Replacements in a minibinder against V-type ATP synthase subunit F

The target was V-type ATP synthase subunit F from a Thermoprotei archaeon.

Target sequence: MLVDMLASLAGKFKNKLYSIMAGGILKVVFIGDKDTVTAFRLIGIEGIVVNSPSEMESRLSEVIRERKDVGLILLSDYYATDLMERINELRLKFAIPAITIVPSRRSRGEFKVDYKEVIKSALGLKV

Starting binder sequence: SATIVFKFKPSKLSSLGSLPVPDAKKLPKELRKYVGIAILINFALQAAGDPSDVDFEVDDDDTVYIRLSKEAAEEFEELLEALGLSDLFEVEED

Modelled complex:
């Protein structure tokens, strides 16, 4: 049913459709500072520790290139704000994986959602 | 030229279950909503092809507005349909 509907779509979404169908189950990967990675690992989300923006860019590119099982990448805002031009290039090039910037682990680990701040953070704008 | 406006309320992002990313359910509820909005922003950027060609706004009632050219809106709408997300949005011409 869902597969049949997706298959009837125009050919320009064909690669996205095949990727979704072939993957079946896609993973979340977090890339960021050690403390926040540790928190994500405790809840079963794979984490990659980086210590600089250049290291984050390198590991981000590596995951996109080499990990076909990843559907969502979460990036620590601590490093990601220095990479926004590169992140936006990747967003335009790849619909999957989605790339999302999240607050690093700190005193506000209990998210209170302010949707204006969510949009600013996702775009890499400072609060 | 013509601008198409997609608007939605984040309260309608009850889960990410329409995408095959089951690990997202491990995230706290409010982070899941945050991630859902960020994914929609990513899709709109993909459809626009240039970040300067998409505009985002949130009003005092927490309605999110995504403004796209007519051409980008057609692509965005096709992506939303392919993923079963079209019912999240009201669509109007600006």
């Amino acid at each position: 049913m869902l597969v049949d509907m997706l298959a009837s779509l125009a050919g320009k979404f064909k690669n996205k459709l095949y990727s979704i169908m072939a993957g079946g189950i896609l993973k979340v990967v977090f890339i960021g500072d050690k403390d926040t990675v540790t928190a994500f690992r405790l809840i079963g989300i794979e984490g990659i520790v980086v210590n600089s923006p250049s290291e984050m860019e390198s590991r981000l590119s590596e995951v996109i290139r080499e990990r076909k099982d990843v559907g969502l990448i979460l990036l620590s805002d601590y490093y990601a704000t220095d990479l926004m031009e590169r992140i936006n290039e990747l967003r335009l090039k790849f619909a999957i994986p989605a790339i999302t910037i999240v607050p690093s682990r700190r005193s506000r680990g209990e998210f209170k959602v302010d949707y204006k701040e969510v949009i600013k953070s996702a775009l890499g704008l400072k609060v | 030229s013509a601008t198409i406006v997609f608007k939605f309320k984040p309260s309608k992002l009850s889960s990410l279950g329409s995408l095959p990313v089951p690990d997202a359910k491990k995230l706290p509820k409010e982070l899941r909503k945050y991630v859902g909005i960020a994914i929609l922003i990513n899709f709109a950027l993909q459809a626009a092809g240039d970040p300067s060609d998409v505009d985002f706004e949130v009003d005092d009632d927490d309605t999110v507005y995504i403004r796209l050219s007519k051409e980008a809106a057609e692509e965005f709408e096709e992506l939303l349909e392919a993923l079963g997300l079209s019912d999240l949005f009201e669509v109007e011409e600006d």

Every structure and binding outcome described here was predicted by computation, not measured.

The first trial changed the binder's third helix, A to I at position 38 and N to T at position 42. Predicted binding regressed from the parent, the best design so far, which was kept. A38 had rested against target T100, while N42 hydrogen-bonded to target R91 and the I99 backbone. The variant could not be placed reliably. Both new residues are beta-branched and may have fitted the helix poorly, but their effects could not be separated.

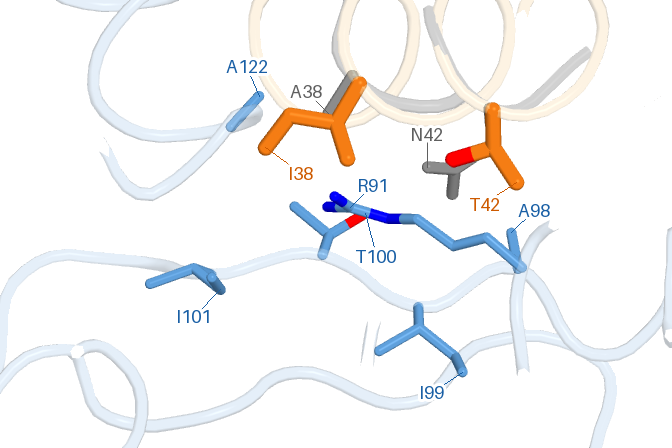
A38I and N42T overlaid on the parent's pose near target R91, I99 and T100, with old side chains gray, new ones orange and target residues blue. Dashes in these pictures mark polar contacts in a single prediction; the text follows the consensus of the predictions, so the two can differ.

Next came F to L at position 56, in the binder's second strand. All told, the variant was predicted to bind more weakly and was dropped. F56 had lain against target I119 and L123, and with leucine the binding pose became uncertain. Hydrophobicity alone seemed insufficient, suggesting that this patch preferred a flat ring.

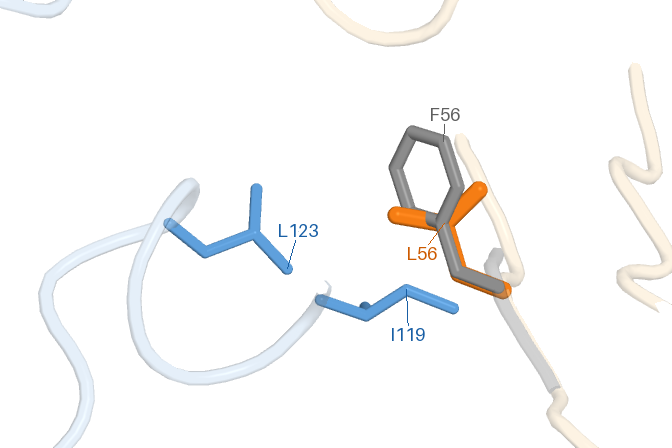
F56L overlaid on the parent's pose, with target I119 and L123.

The third trial paired V to F at loop position 21 with Q to N at position 46 in the third helix. The modelled interaction benefited, and this variant became the parent. The larger F21 kept valine's contact with target L26 and also reached G71. The shorter N46 stayed against target A95, but its hydrogen bonds went to the backbone of R91 and L92 instead of L92 and A95. Binder D23 also gained a bond to the target V28 backbone. Either replacement could have supplied the gain.

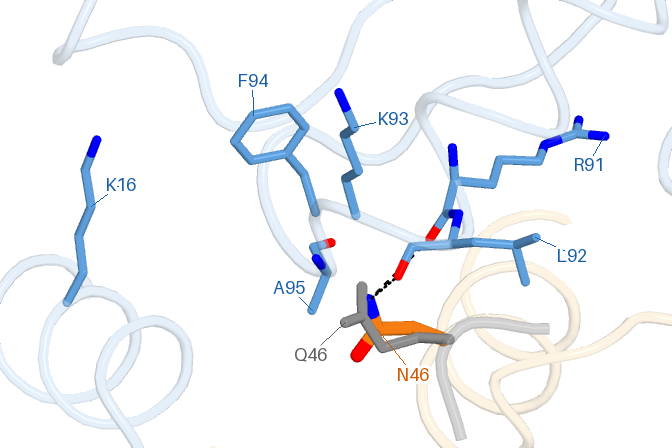
Q46N with target R91, L92 and A95.

K to S at position 33, in the third helix, was predicted to be neutral for binding and was not kept. Both residues only grazed target Y115, so the long, charged lysine had apparently contributed little.

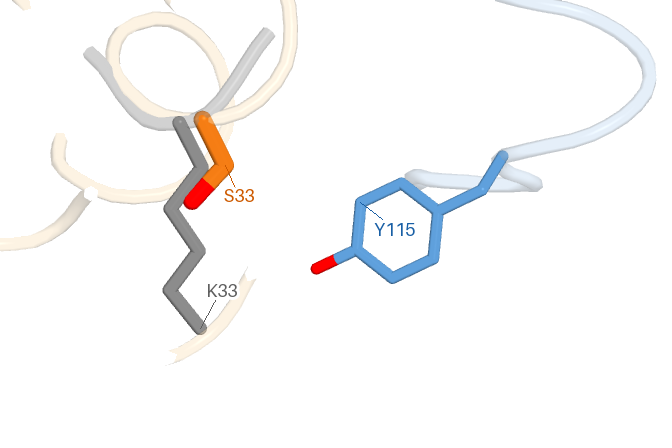
K33S with target Y115.

With L to F at position 31, in the same helix, predicted affinity was preserved, and the parent stayed. Leucine had touched target F40 and F111, whereas phenylalanine touched V102 and F111, and binder Y34 gained contact with F111. The ring seemed to trade one hydrophobic partner for another.

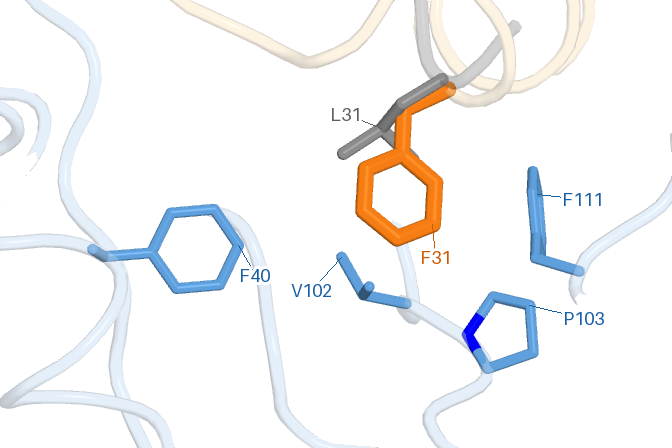
L31F with target F40, V102 and F111.

L to K at position 83, in the binder's fourth helix, brought a large predicted regression and was rejected. Leucine had only brushed target L17, yet the lysine variant had no dependable pose. So faint a contact did not explain the loss. A long, charged side chain may have been costly beside hydrophobic target residues, or may have disturbed the binder's fold.

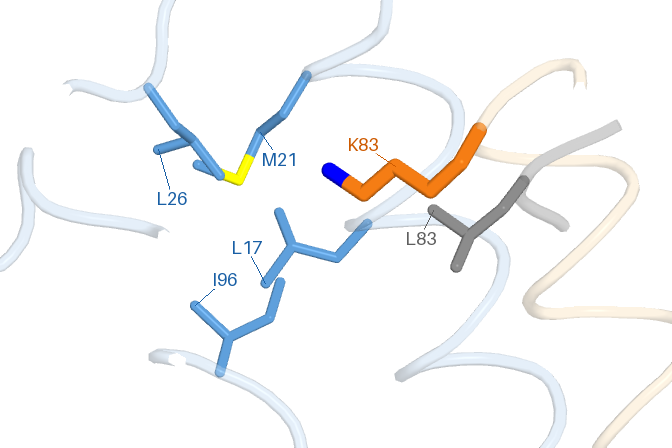
L83K with target L17, M21, L26 and I96.

The variant with E to Y at position 30, in the third helix, was predicted to bind no differently and was set aside. Both side chains lay against target F111. An aromatic ring might have stacked there, but it showed no advantage over glutamate.

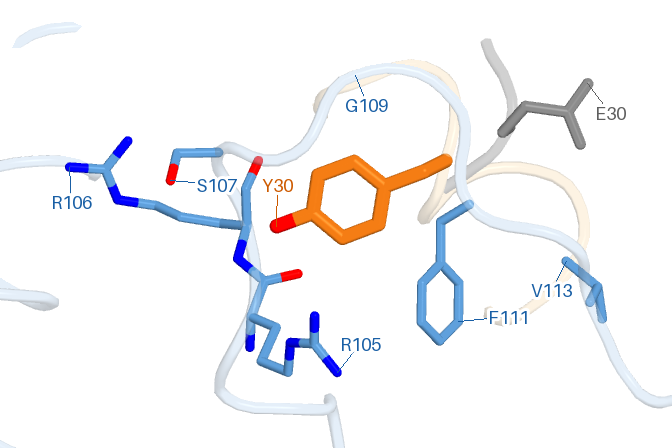
E30Y with target F111 and V113.

The eighth trial made A to Q at position 38 of that helix. The modelled interaction benefited greatly, and this variant became the parent. Glutamine kept alanine's contact with target T100 and added hydrogen bonds to R91 and the I101 backbone. Meanwhile, binder Y34 lost its own bond to that backbone, and binder D23 its bond to target V28. The site evidently had room for a larger residue, and a flexible chain with an amide tip probably suited it by reaching polar groups beyond alanine's range.

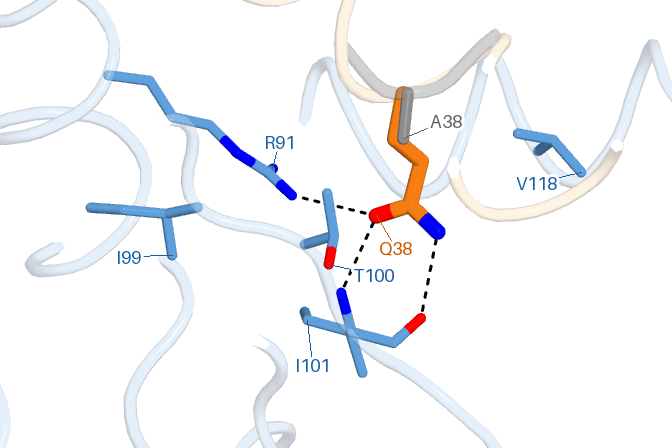
A38Q with target R91, T100 and I101.

L to T at position 83, in the fourth helix, was predicted to be favorable for binding and was carried forward. Neither residue held a lasting contact with the target, although nearby binder L79 gained one with target A95. The effect was probably indirect. Taken with the lysine result, it suggested that a small, uncharged side chain let this helix settle better.

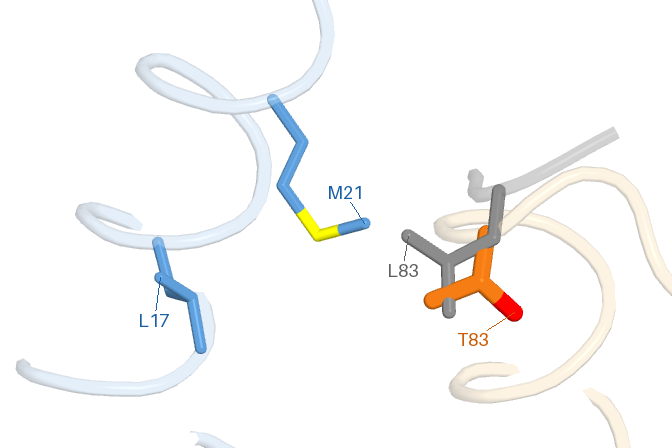
L83T with target L17 and M21.

Where K to R at position 33 was combined with F to H at position 56, predicted affinity held steady, and neither was kept. Arginine, like lysine, merely skimmed target Y115. Histidine retained phenylalanine's contacts with target I119 and L123, while other contacts shifted in both directions. Although not tested alone, its tolerance fitted the idea that ring shape mattered at position 56.

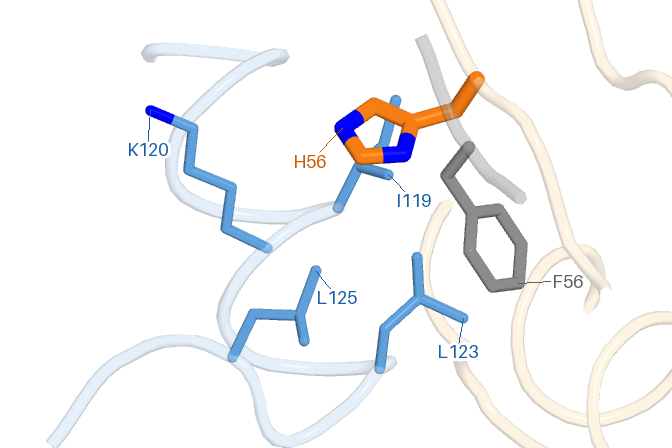
F56H with target I119 and L123.

K to D at position 26, in the second helix, gave no predicted change from the parent, which was retained. Lysine had hydrogen-bonded to the target G44 backbone and leaned on I45. Aspartate gave up both and only just reached I43, so those contacts appeared dispensable.

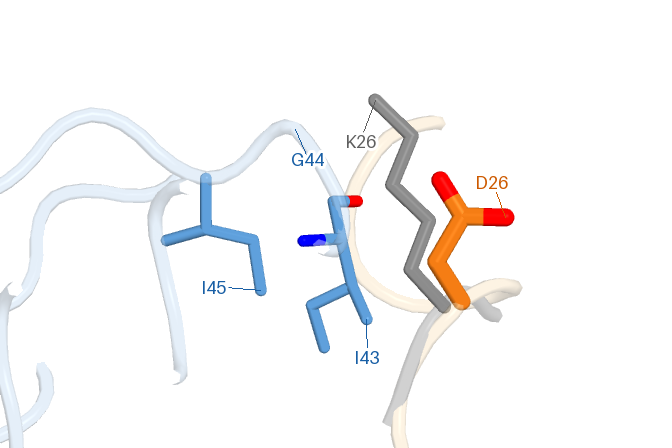
K26D with target I43, G44 and I45.

The twelfth trial made N to H at position 42, in the third helix. The variant was predicted to bind more strongly and became the parent. Asparagine had touched target R91 and A98 and hydrogen-bonded to the I99 backbone. Histidine kept these, added contact with A95 and I99, and bonded to the backbone of F94 and A95. Binder N46 also bonded to the R91 backbone, while binder F43 lost contact with A95. A ring that both fills space and forms hydrogen bonds probably suited the exposed backbone where this target loop meets a strand.

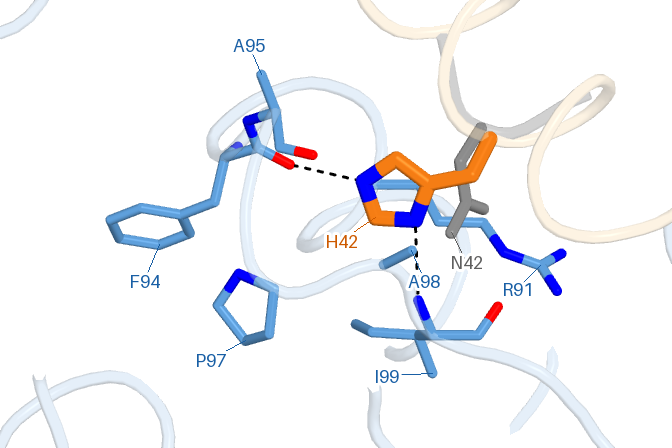
N42H with target R91, F94, A95, A98 and I99.

With V to S at position 35, also in the third helix, the modelled interaction suffered badly, and the replacement was discarded. Valine had nestled among target L72, L74 and T100, whereas the serine variant found no convincing placement. Serine likely left this largely hydrophobic strand surface underfilled and put a hydroxyl where it was poorly satisfied.

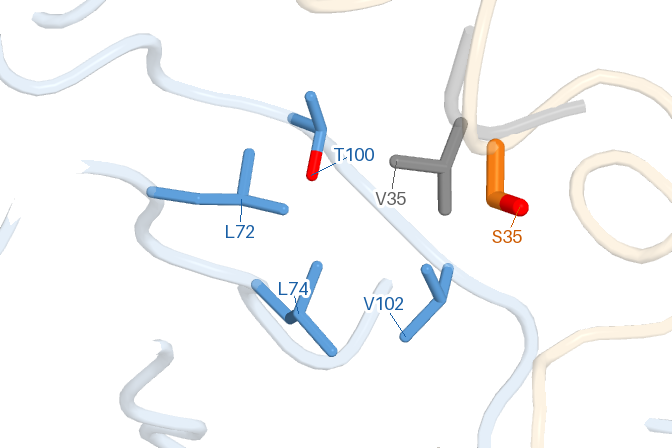
V35S overlaid on the parent's pose, with target L72, L74 and T100.

V to A at position 58, in the second strand, was neutral for predicted binding and was not adopted. Alanine still touched target Y115 and K116, and binder D60 gained a salt bridge with K116. Either valine's extra bulk mattered little or the salt bridge offset its removal.

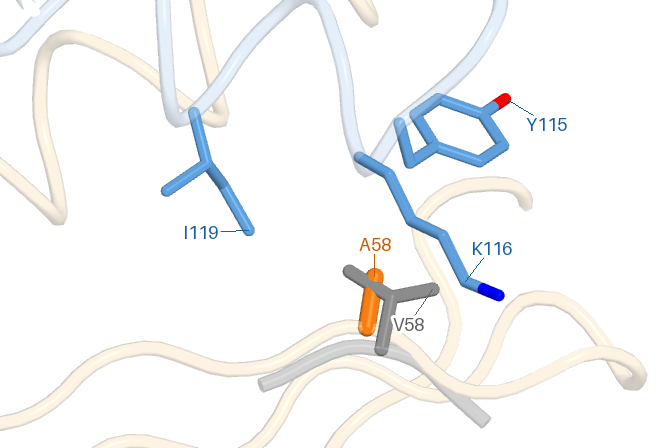
V58A with target Y115, K116 and I119.

Where D to S at loop position 50 accompanied D to N at position 62 in the third strand, computed affinity was preserved, and the parent remained. Position 50 stayed at the fringe of target L92, position 62 stayed against target Y115, and binder E78 picked up target F13. Neither negative charge appeared necessary.

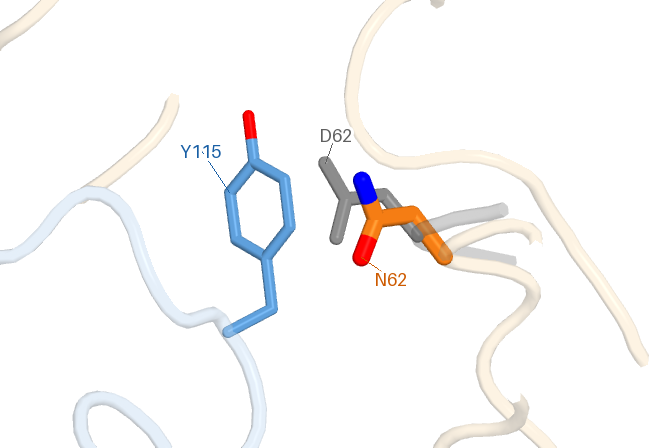
D62N with target Y115.

A to L at position 24, in the second helix, left predicted binding level with the parent and was not kept. Alanine had scarcely reached target V28 and L72, whereas leucine sat against L72. Binder L19 and P20 gained contacts with target I25 and L26 respectively, while binder Q38 lost target A122. More contact did not by itself bring a predicted gain.

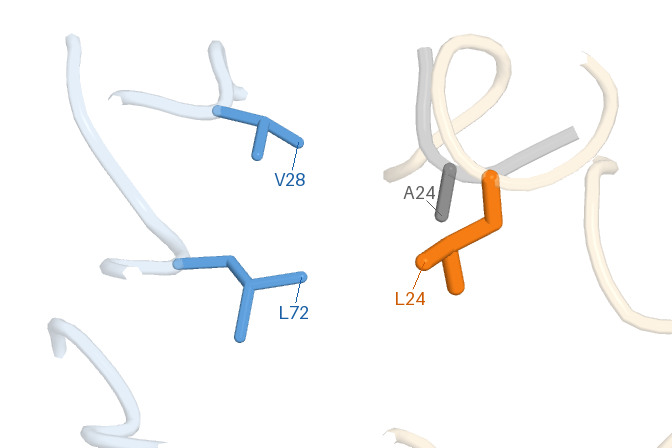
A24L with target V28 and L72.

The best design was therefore the one from the twelfth trial, carrying V21F, A38Q, N42H, Q46N and L83T. It was predicted to bind far better than the starting design, with a confidently modelled interface.

Final binder sequence: SATIVFKFKPSKLSSLGSLPFPDAKKLPKELRKYVGIQILIHFALNAAGDPSDVDFEVDDDDTVYIRLSKEAAEEFEELLEATGLSDLFEVEED

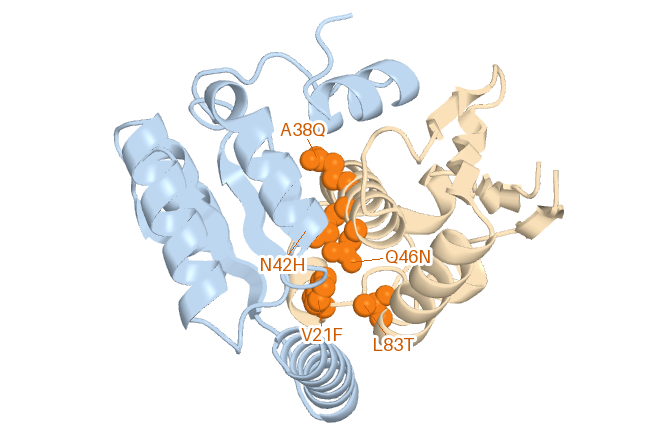
The final complex, with the target pale blue, the binder pale orange and the side chains that differ from the start shown as orange spheres.

Overall, the predictions favored a binder whose third helix combined hydrophobic packing with hydrogen bonds to the target's backbone. They favored hydrophobic V35 against target L72, L74 and T100, a long amide at position 38 reaching target I101, and histidine at position 42 along target F94 to I99. Binder F21 near target L26 and N46 near target R91 and L92 were favored as a pair. Position 56 appeared to need a ring against target I119 and L123, and position 83 did best with small, uncharged threonine.

The replacements tried at binder positions 24, 26, 30, 31, 33, 50, 58 and 62 made little predicted difference. The predictions argued most strongly against serine at 35 and lysine at 83, and also against leucine at 56 and the combination of isoleucine at 38 with threonine at 42.